# A nanobody interface with the RNA-binding protein KhpA

Target, KhpA from Bacillota (possibly a single domain): MKELLETIVFALVDEKDQVVITEEEDKDGNTVLKISAAPNDVGRIIGKNGNTITAIRKILRAYAVKQRKRVIVDVL

Starting nanobody (VHH): QLQLVESGGGLVQAGGSMRLSCAASRNADLGYVGWHRQAPGKQRELVAKIIVDETYYADSVKGRFTISRDNTKNTVYLQMNSLKVEDTAVYYCAALDVDEPKWYWGQGTQVTVSS

Predicted starting complex, target first:
Amino acid sequence: MKELLETIVFALVDEKDQVVITEEEDKDGNTVLKISAAPNDVGRIIGKNGNTITAIRKILRAYAVKQRKRVIVDVL
Amino acid sequence: QLQLVESGGGLVQAGGSMRLSCAASRNADLGYVGWHRQAPGKQRELVAKIIVDETYYADSVKGRFTISRDNTKNTVYLQMNSLKVEDTAVYYCAALDVDEPKWYWGQGTQVTVSS
């Protein structure tokens, strides 16, 4: 899941060297992917009217279902 | 220039409730809004945030605090229930305007919880 998110985020941002994506498991067994990026790139990841982050969440959720996992996509 | 103005802070007894408001000075595409707090002698920490339609909470406030927004009023709220003395801090509203991508912070509002 982390590699898929990295591929998408790297395609969207200008400051690729500032992108950090971490993968953690929370108390409930969810996979939590956390995105850190340059301030201007956070706006690109979210997108106008939130459309970009919503699409990212939908893609990753669909991928996680195939792996019998639940995913949370958080932006720091 | 976007301005964020917090209100609703003050003194409350432990176990009580308080609602904070953060009004934005204009209609903006605020895809990322949140509340942070800074207690005396501590670093500023995230309390709660909304990224579009999903909410996130610090473990220390889960089940007690609720973040919400009213886009018709350009306002973000933090409902704080079952307040504890350790919730005493200055609470700051923060937001990212997606169309003018930079971070905006309010000046903060003091919340004091007495035993």

The site on KhpA comprised a helical stretch from Pro39 to Ile46, a loop from Gly47 to Gly50, a helix carrying Ile53, Arg57 and Arg61, and a strand from Ile72 to Val75. The nanobody's CDR3 lay against the first helix and the loop, and CDR2 against the second helix and the strand. CDR1 reached the target's Ile46, Asn49, Val75 and Leu76.

Residues are numbered sequentially along each chain, not by an antibody scheme. All structures and binding changes were computed, and none was measured in the lab. Each step was applied to the current lead, the best design up to that point.

## CDR1 and CDR2 along the loop and strand

Step 1 combined D29N and Y56R and scored below the starting design. Binder Asp29 had hydrogen-bonded to the backbone of target Asn49, whereas Asn29 only rested against that residue. Binder Arg56 gained a salt bridge to target Asp74 but lacked the tyrosine's hydrogen bonds to Arg57 and the Val73 backbone. Either mutation could have been responsible.

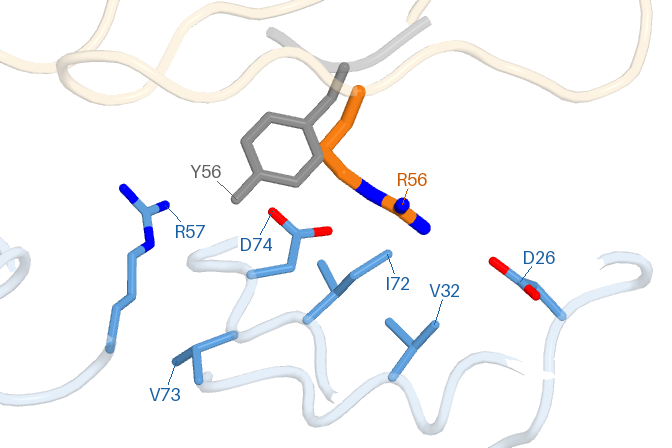
Y56R, with the old side chain in gray, the new one in orange, and target residues including Arg57, Ile72 and Asp74 in blue. The close-ups each come from a single predicted structure, whose polar contacts are dashed; the discussion ignores those that don't recur across predictions.

Step 2, K49V, was predicted to diminish binding. Binder Lys49 had formed a salt bridge with target Asp74 and a hydrogen bond to the Val75 backbone. A short, nonpolar valine side chain can do neither, which probably explains the result, although the variant could not be placed reliably.

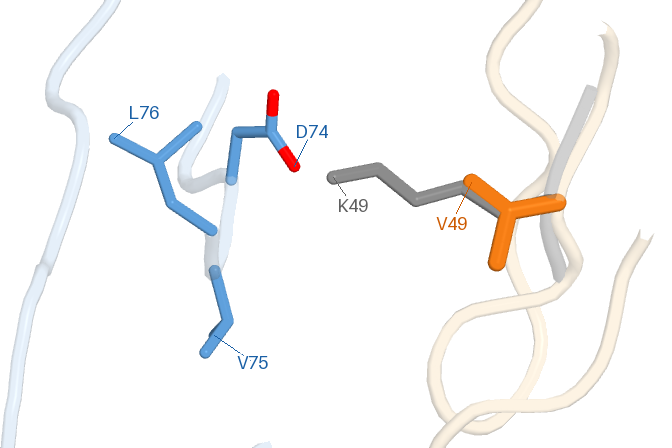
K49V laid onto the earlier pose, beside target Asp74, Val75 and Leu76.

With G31R in step 3, the modelled interface deteriorated sharply. Binder Gly31 had only grazed target Ile46, and the variant yielded no trustworthy binding geometry. Glycine may have mattered for its small size or its backbone freedom.

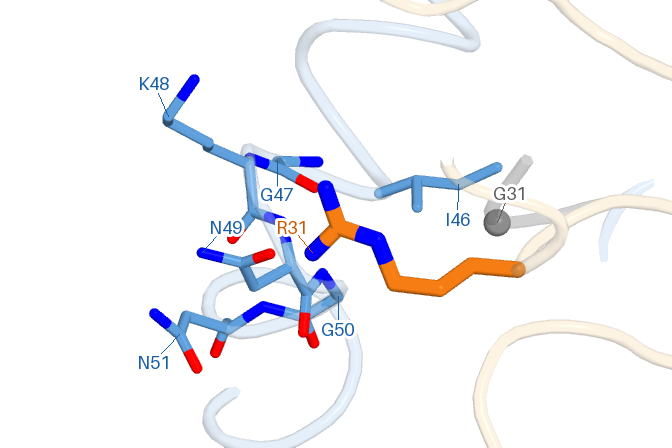
G31R laid onto the earlier pose, near target residues Ile46 to Asn51.

Step 4 introduced Y32F, which the calculation disfavored. Binder Phe32 still touched target Ile46 and Leu76, but lost both the packing against Val75 and the hydrogen bond to its backbone. The hydroxyl seemed to help hold an aromatic ring against the strand.

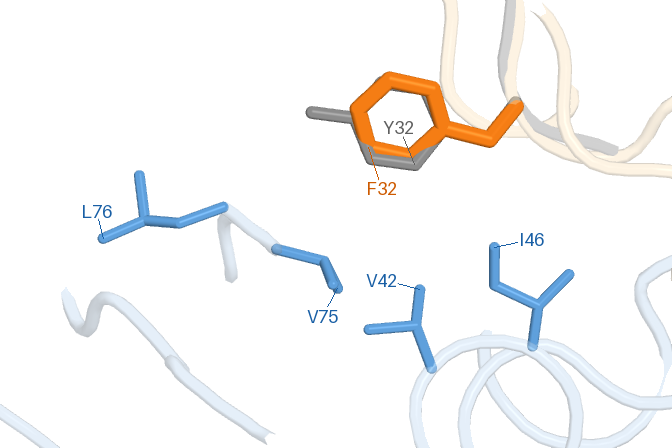
Y32F among target Val42, Ile46, Val75 and Leu76.

Step 5 paired Y32T with K49Y and was expected to reduce affinity. The nanobody moved to a different pose, in which its Thr32 merely brushed target Ile59 and its Tyr49 found no stable partner. Removing both hydrogen bonds to the target's Val75 backbone may have released the original arrangement.

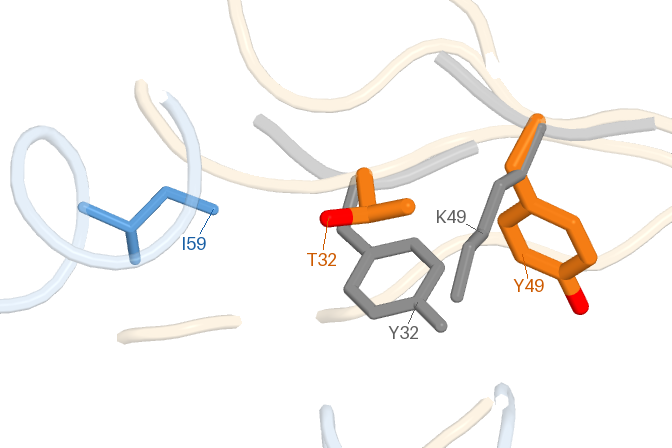
Y32T and K49Y, with the old binder laid onto the new pose and target Ile59 drawn.

## CDR3 at the first helix and loop

P101T, in step 6, left predicted binding about unchanged and was not kept. Binder Thr101 sat against target Asn40 as the proline had. Binder Trp103 gained contact with target Val42, perhaps offsetting binder Tyr32's loss of its contacts with target Ile46 and Val75.

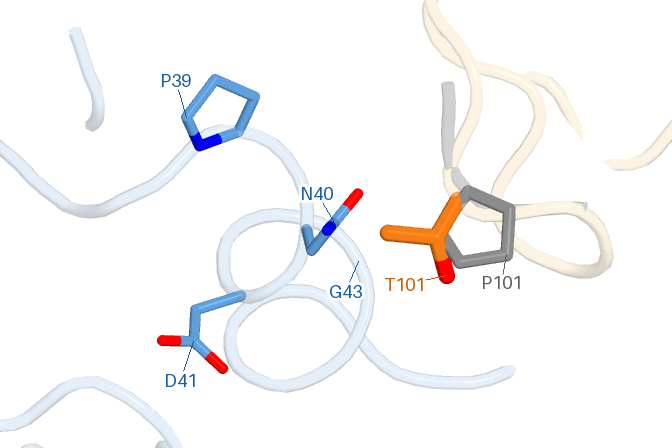
P101T beside target Pro39, Asn40, Asp41 and Gly43.

In step 7, V98W scored below the current lead. Binder Val98 had lain against target Ile46 and Gly47, while the tryptophan lay along Gly47, Lys48 and Asn49. Trading a hydrophobic partner for a polar loop may have been costly, and binder Tyr32 also lost contact with target Leu76.

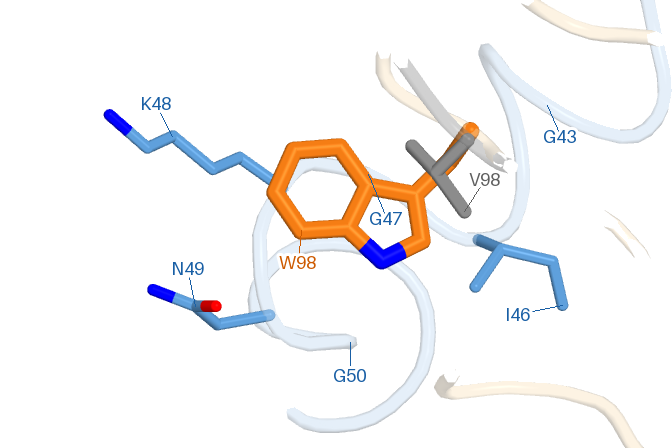
V98W near target Gly43 and residues Ile46 to Gly50.

## The target strand and its surroundings

The calculation disfavored step 8, which joined E54Y and V98E. Binder Glu54 had formed salt bridges with target Arg57 and Arg61. The uncharged tyrosine lay on target Ile72 and Asp74 instead, and binder Tyr56 lost its contacts. Binder Glu98 exchanged nonpolar packing for a hydrogen bond to the target's Asn49 backbone. The effects of the two mutations could not be separated.

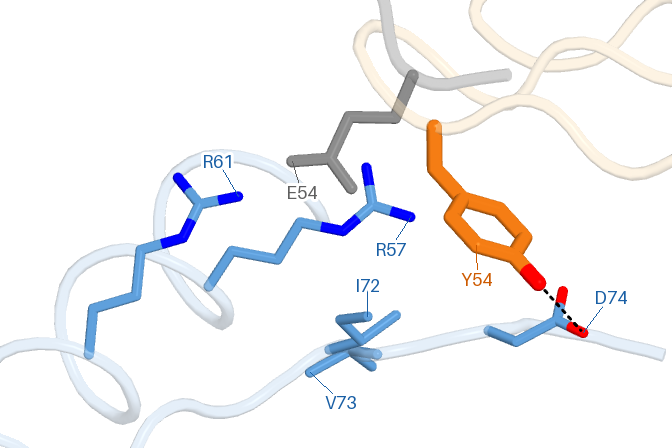
E54Y with target Arg57, Arg61, Ile72 and Asp74.

Step 9, Y56D, scored level with the current lead, which remained the starting design. The aspartate gave up the tyrosine's hydrogen bonds and placed a negative charge near target Asp74. Binder Glu54 also lost its salt bridge to target Arg57, while binder Ile51 gained contact with target Ile53. These contacts did not readily explain the tolerance.

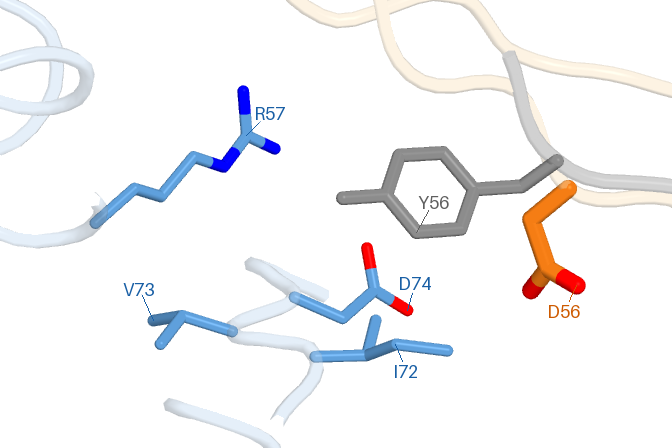
Y56D beside target Arg57, Ile72, Val73 and Asp74.

Step 10 combined Y32M and Y56F, and the modelled interface improved. Binder Met32 kept contact with target Ile46 and Val75 without a hydrogen bond. Binder Phe56 lay on target Ile72 and Asp74, and binder Ile51 also reached Asp74. Flexible methionine may have fitted the nonpolar surface well, but neither mutation was tested alone. Both were carried forward in the current lead.

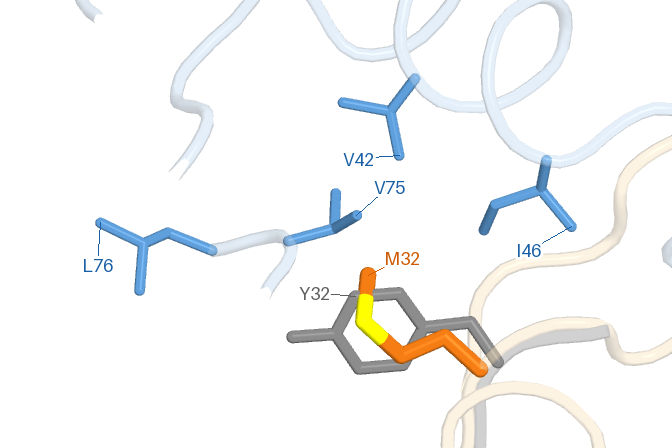
Y32M among target Val42, Ile46, Val75 and Leu76.

## CDR1 and CDR3 around target Ile46

In step 11, G31I was predicted to diminish binding greatly. As with arginine, replacing the binder glycine that skimmed target Ile46 left no reliable pose. Similar results from charged and nonpolar residues pointed to bulk or backbone shape as the likely cause.

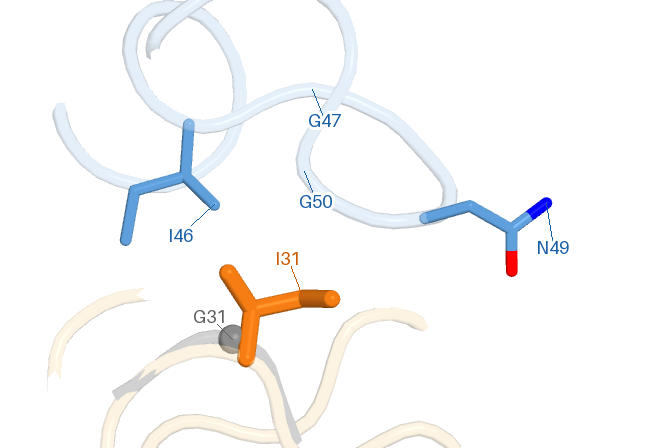
G31I laid onto the earlier pose, near target Ile46, Gly47, Asn49 and Gly50.

Step 12, L96F, scored far above the current lead and replaced it. Binder Leu96 had touched only target Val42, whereas Phe96 covered Gly43 too. A helix glycine leaves backbone exposed, which plausibly gave the flat ring a surface to lie on. Binder Val98 also gained contact with target Gly43, and binder Ile51 packed against target Arg57.

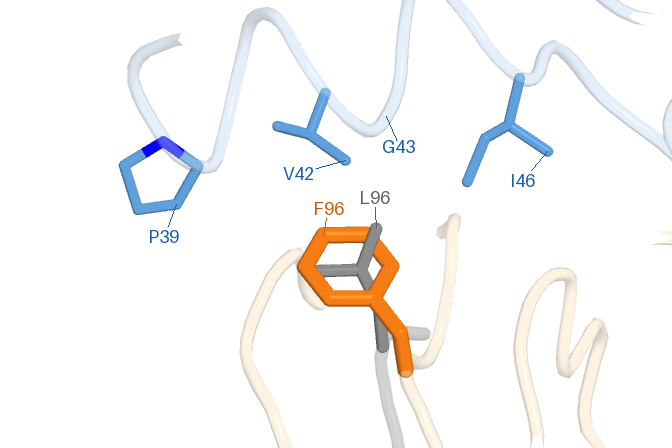
L96F against target Pro39, Val42, Gly43 and Ile46.

## CDR2 at the strand and CDR1 at the loop

F56R made no appreciable difference to the prediction in step 13 and was not adopted. Binder Arg56 kept the contacts with target Ile72 and Asp74 and added a salt bridge to the latter, while binder Ile51 lost touch with Asp74. The cost of stripping water from the charges may have cancelled their attraction.

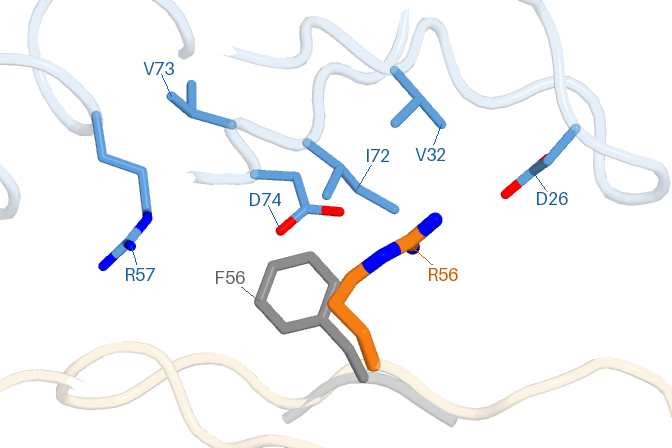
F56R with target residues including Arg57, Ile72 and Asp74.

Step 14 paired D29F with F56P and was expected to reduce affinity substantially. Binder Phe29 touched target Asn49 without the aspartate's hydrogen bond, and binder Pro56 left target Ile72 and scarcely reached Asp74. A new salt bridge from binder Asp53 to target Arg61 did not compensate. Proline may also have strained the backbone, but the loss could not be assigned to one mutation.

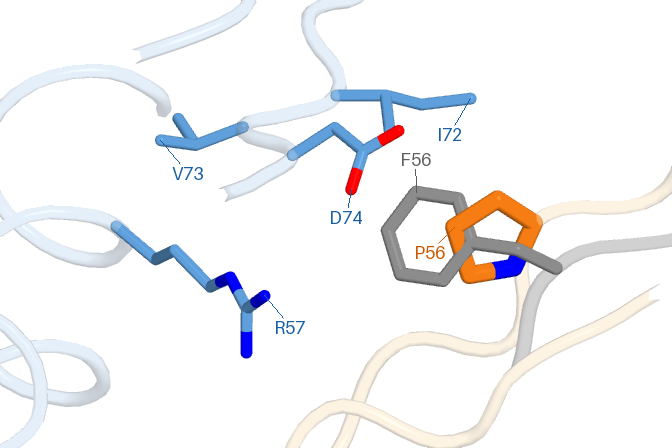
F56P beside target Arg57, Ile72, Val73 and Asp74.

With G31Y and I51V in step 15, the modelled interface deteriorated markedly. Binder Tyr31 lay against target Asn49, and binder Asp29 lost its hydrogen bond there. Binder Val51 kept its backbone hydrogen bond to target Arg57 and its contact with Val75, but no longer packed against Arg57 or Asp74. The earlier glycine replacements made G31Y the likelier cause.

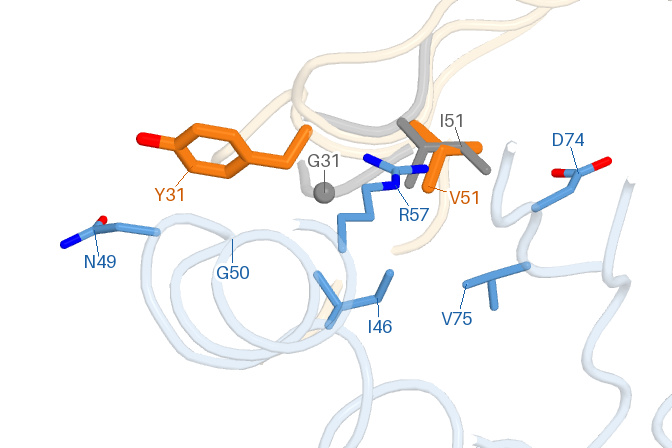
I51V and G31Y with target Ile46, Asn49, Arg57, Asp74 and Val75.

Step 16, I51V alone, was predicted to boost binding and became the current lead. Binder Val51 again kept the backbone hydrogen bond to target Arg57 and the Val75 contact, shedding the isoleucine's other packing. The contacts did not explain the gain, but the result implicated G31Y in the previous loss.

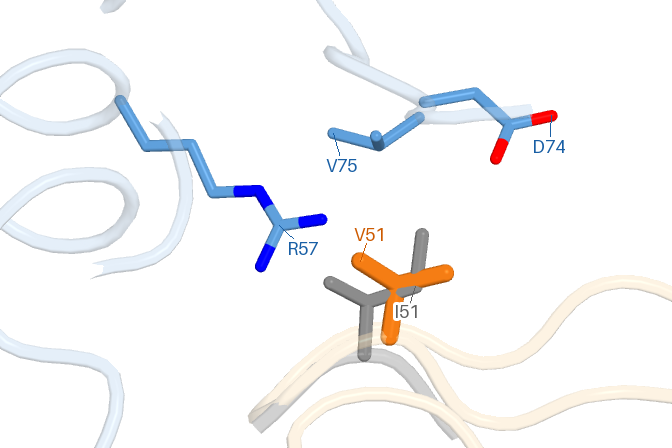
I51V beside target Arg57, Asp74 and Val75.

## CDR3 along the helix face

Step 17 combined F96Y and P101K, scored about the same as the current lead, and was not retained. In that lead, binder Phe96 touched target Pro39, Val42, Gly43 and Ile46. Tyrosine kept most of this packing and hydrogen-bonded to the Pro39 and Gly43 backbones. Binder Lys101 met target Asn40 as proline had, while binder Val98 lost contact with target Gly43. The gains and losses may have balanced.

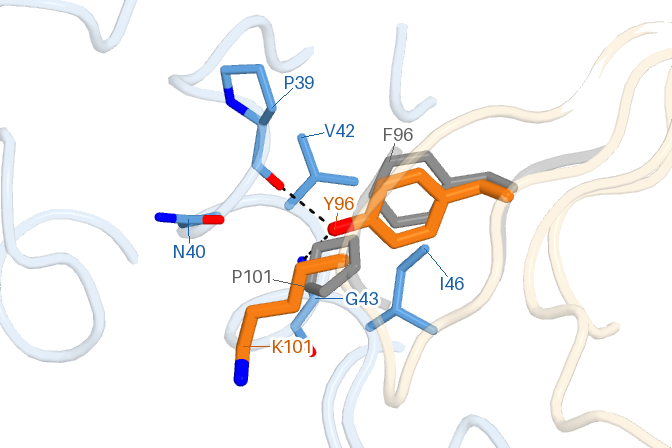
F96Y and P101K with target Pro39, Asn40, Val42, Gly43 and Ile46.

## The whole interface

The best design came from step 16 and carried Y32M, I51V, Y56F and L96F. It scored far above the start, and its interface was predicted with confidence.

Final nanobody: QLQLVESGGGLVQAGGSMRLSCAASRNADLGMVGWHRQAPGKQRELVAKIVVDETFYADSVKGRFTISRDNTKNTVYLQMNSLKVEDTAVYYCAAFDVDEPKWYWGQGTQVTVSS

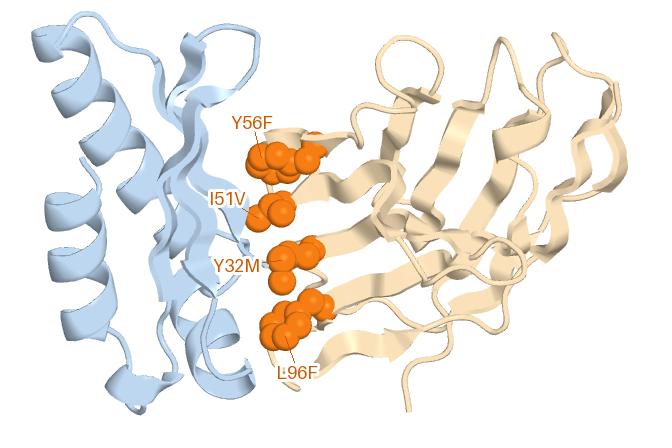
The final complex, with the target in pale blue, the binder in pale orange, and side chains that differ from the start as orange spheres.

The predictions favored nonpolar cover for the target's Pro39 to Ile46 helix. An aromatic ring at binder position 96 gave the clearest gain, and valine was preferred to tryptophan at 98. Methionine at binder position 32, introduced together with Phe56, spanned target Ile46 and Val75, while valine was preferred to isoleucine at binder position 51.

Around that surface, the favored design kept polar partners: binder Lys49 for target Asp74 and the Val75 backbone, binder Asp53 and Glu54 for target Arg57 and Arg61, and binder Asp29 for the target's Asn49 backbone. Of these, only Lys49 was mutated alone. Binder positions 56 and 101 tolerated varied chemistry, though proline at 56 remained suspect. The calculations argued against replacing binder Lys49, against phenylalanine at position 32 and, most strongly, against any bulky replacement for binder Gly31.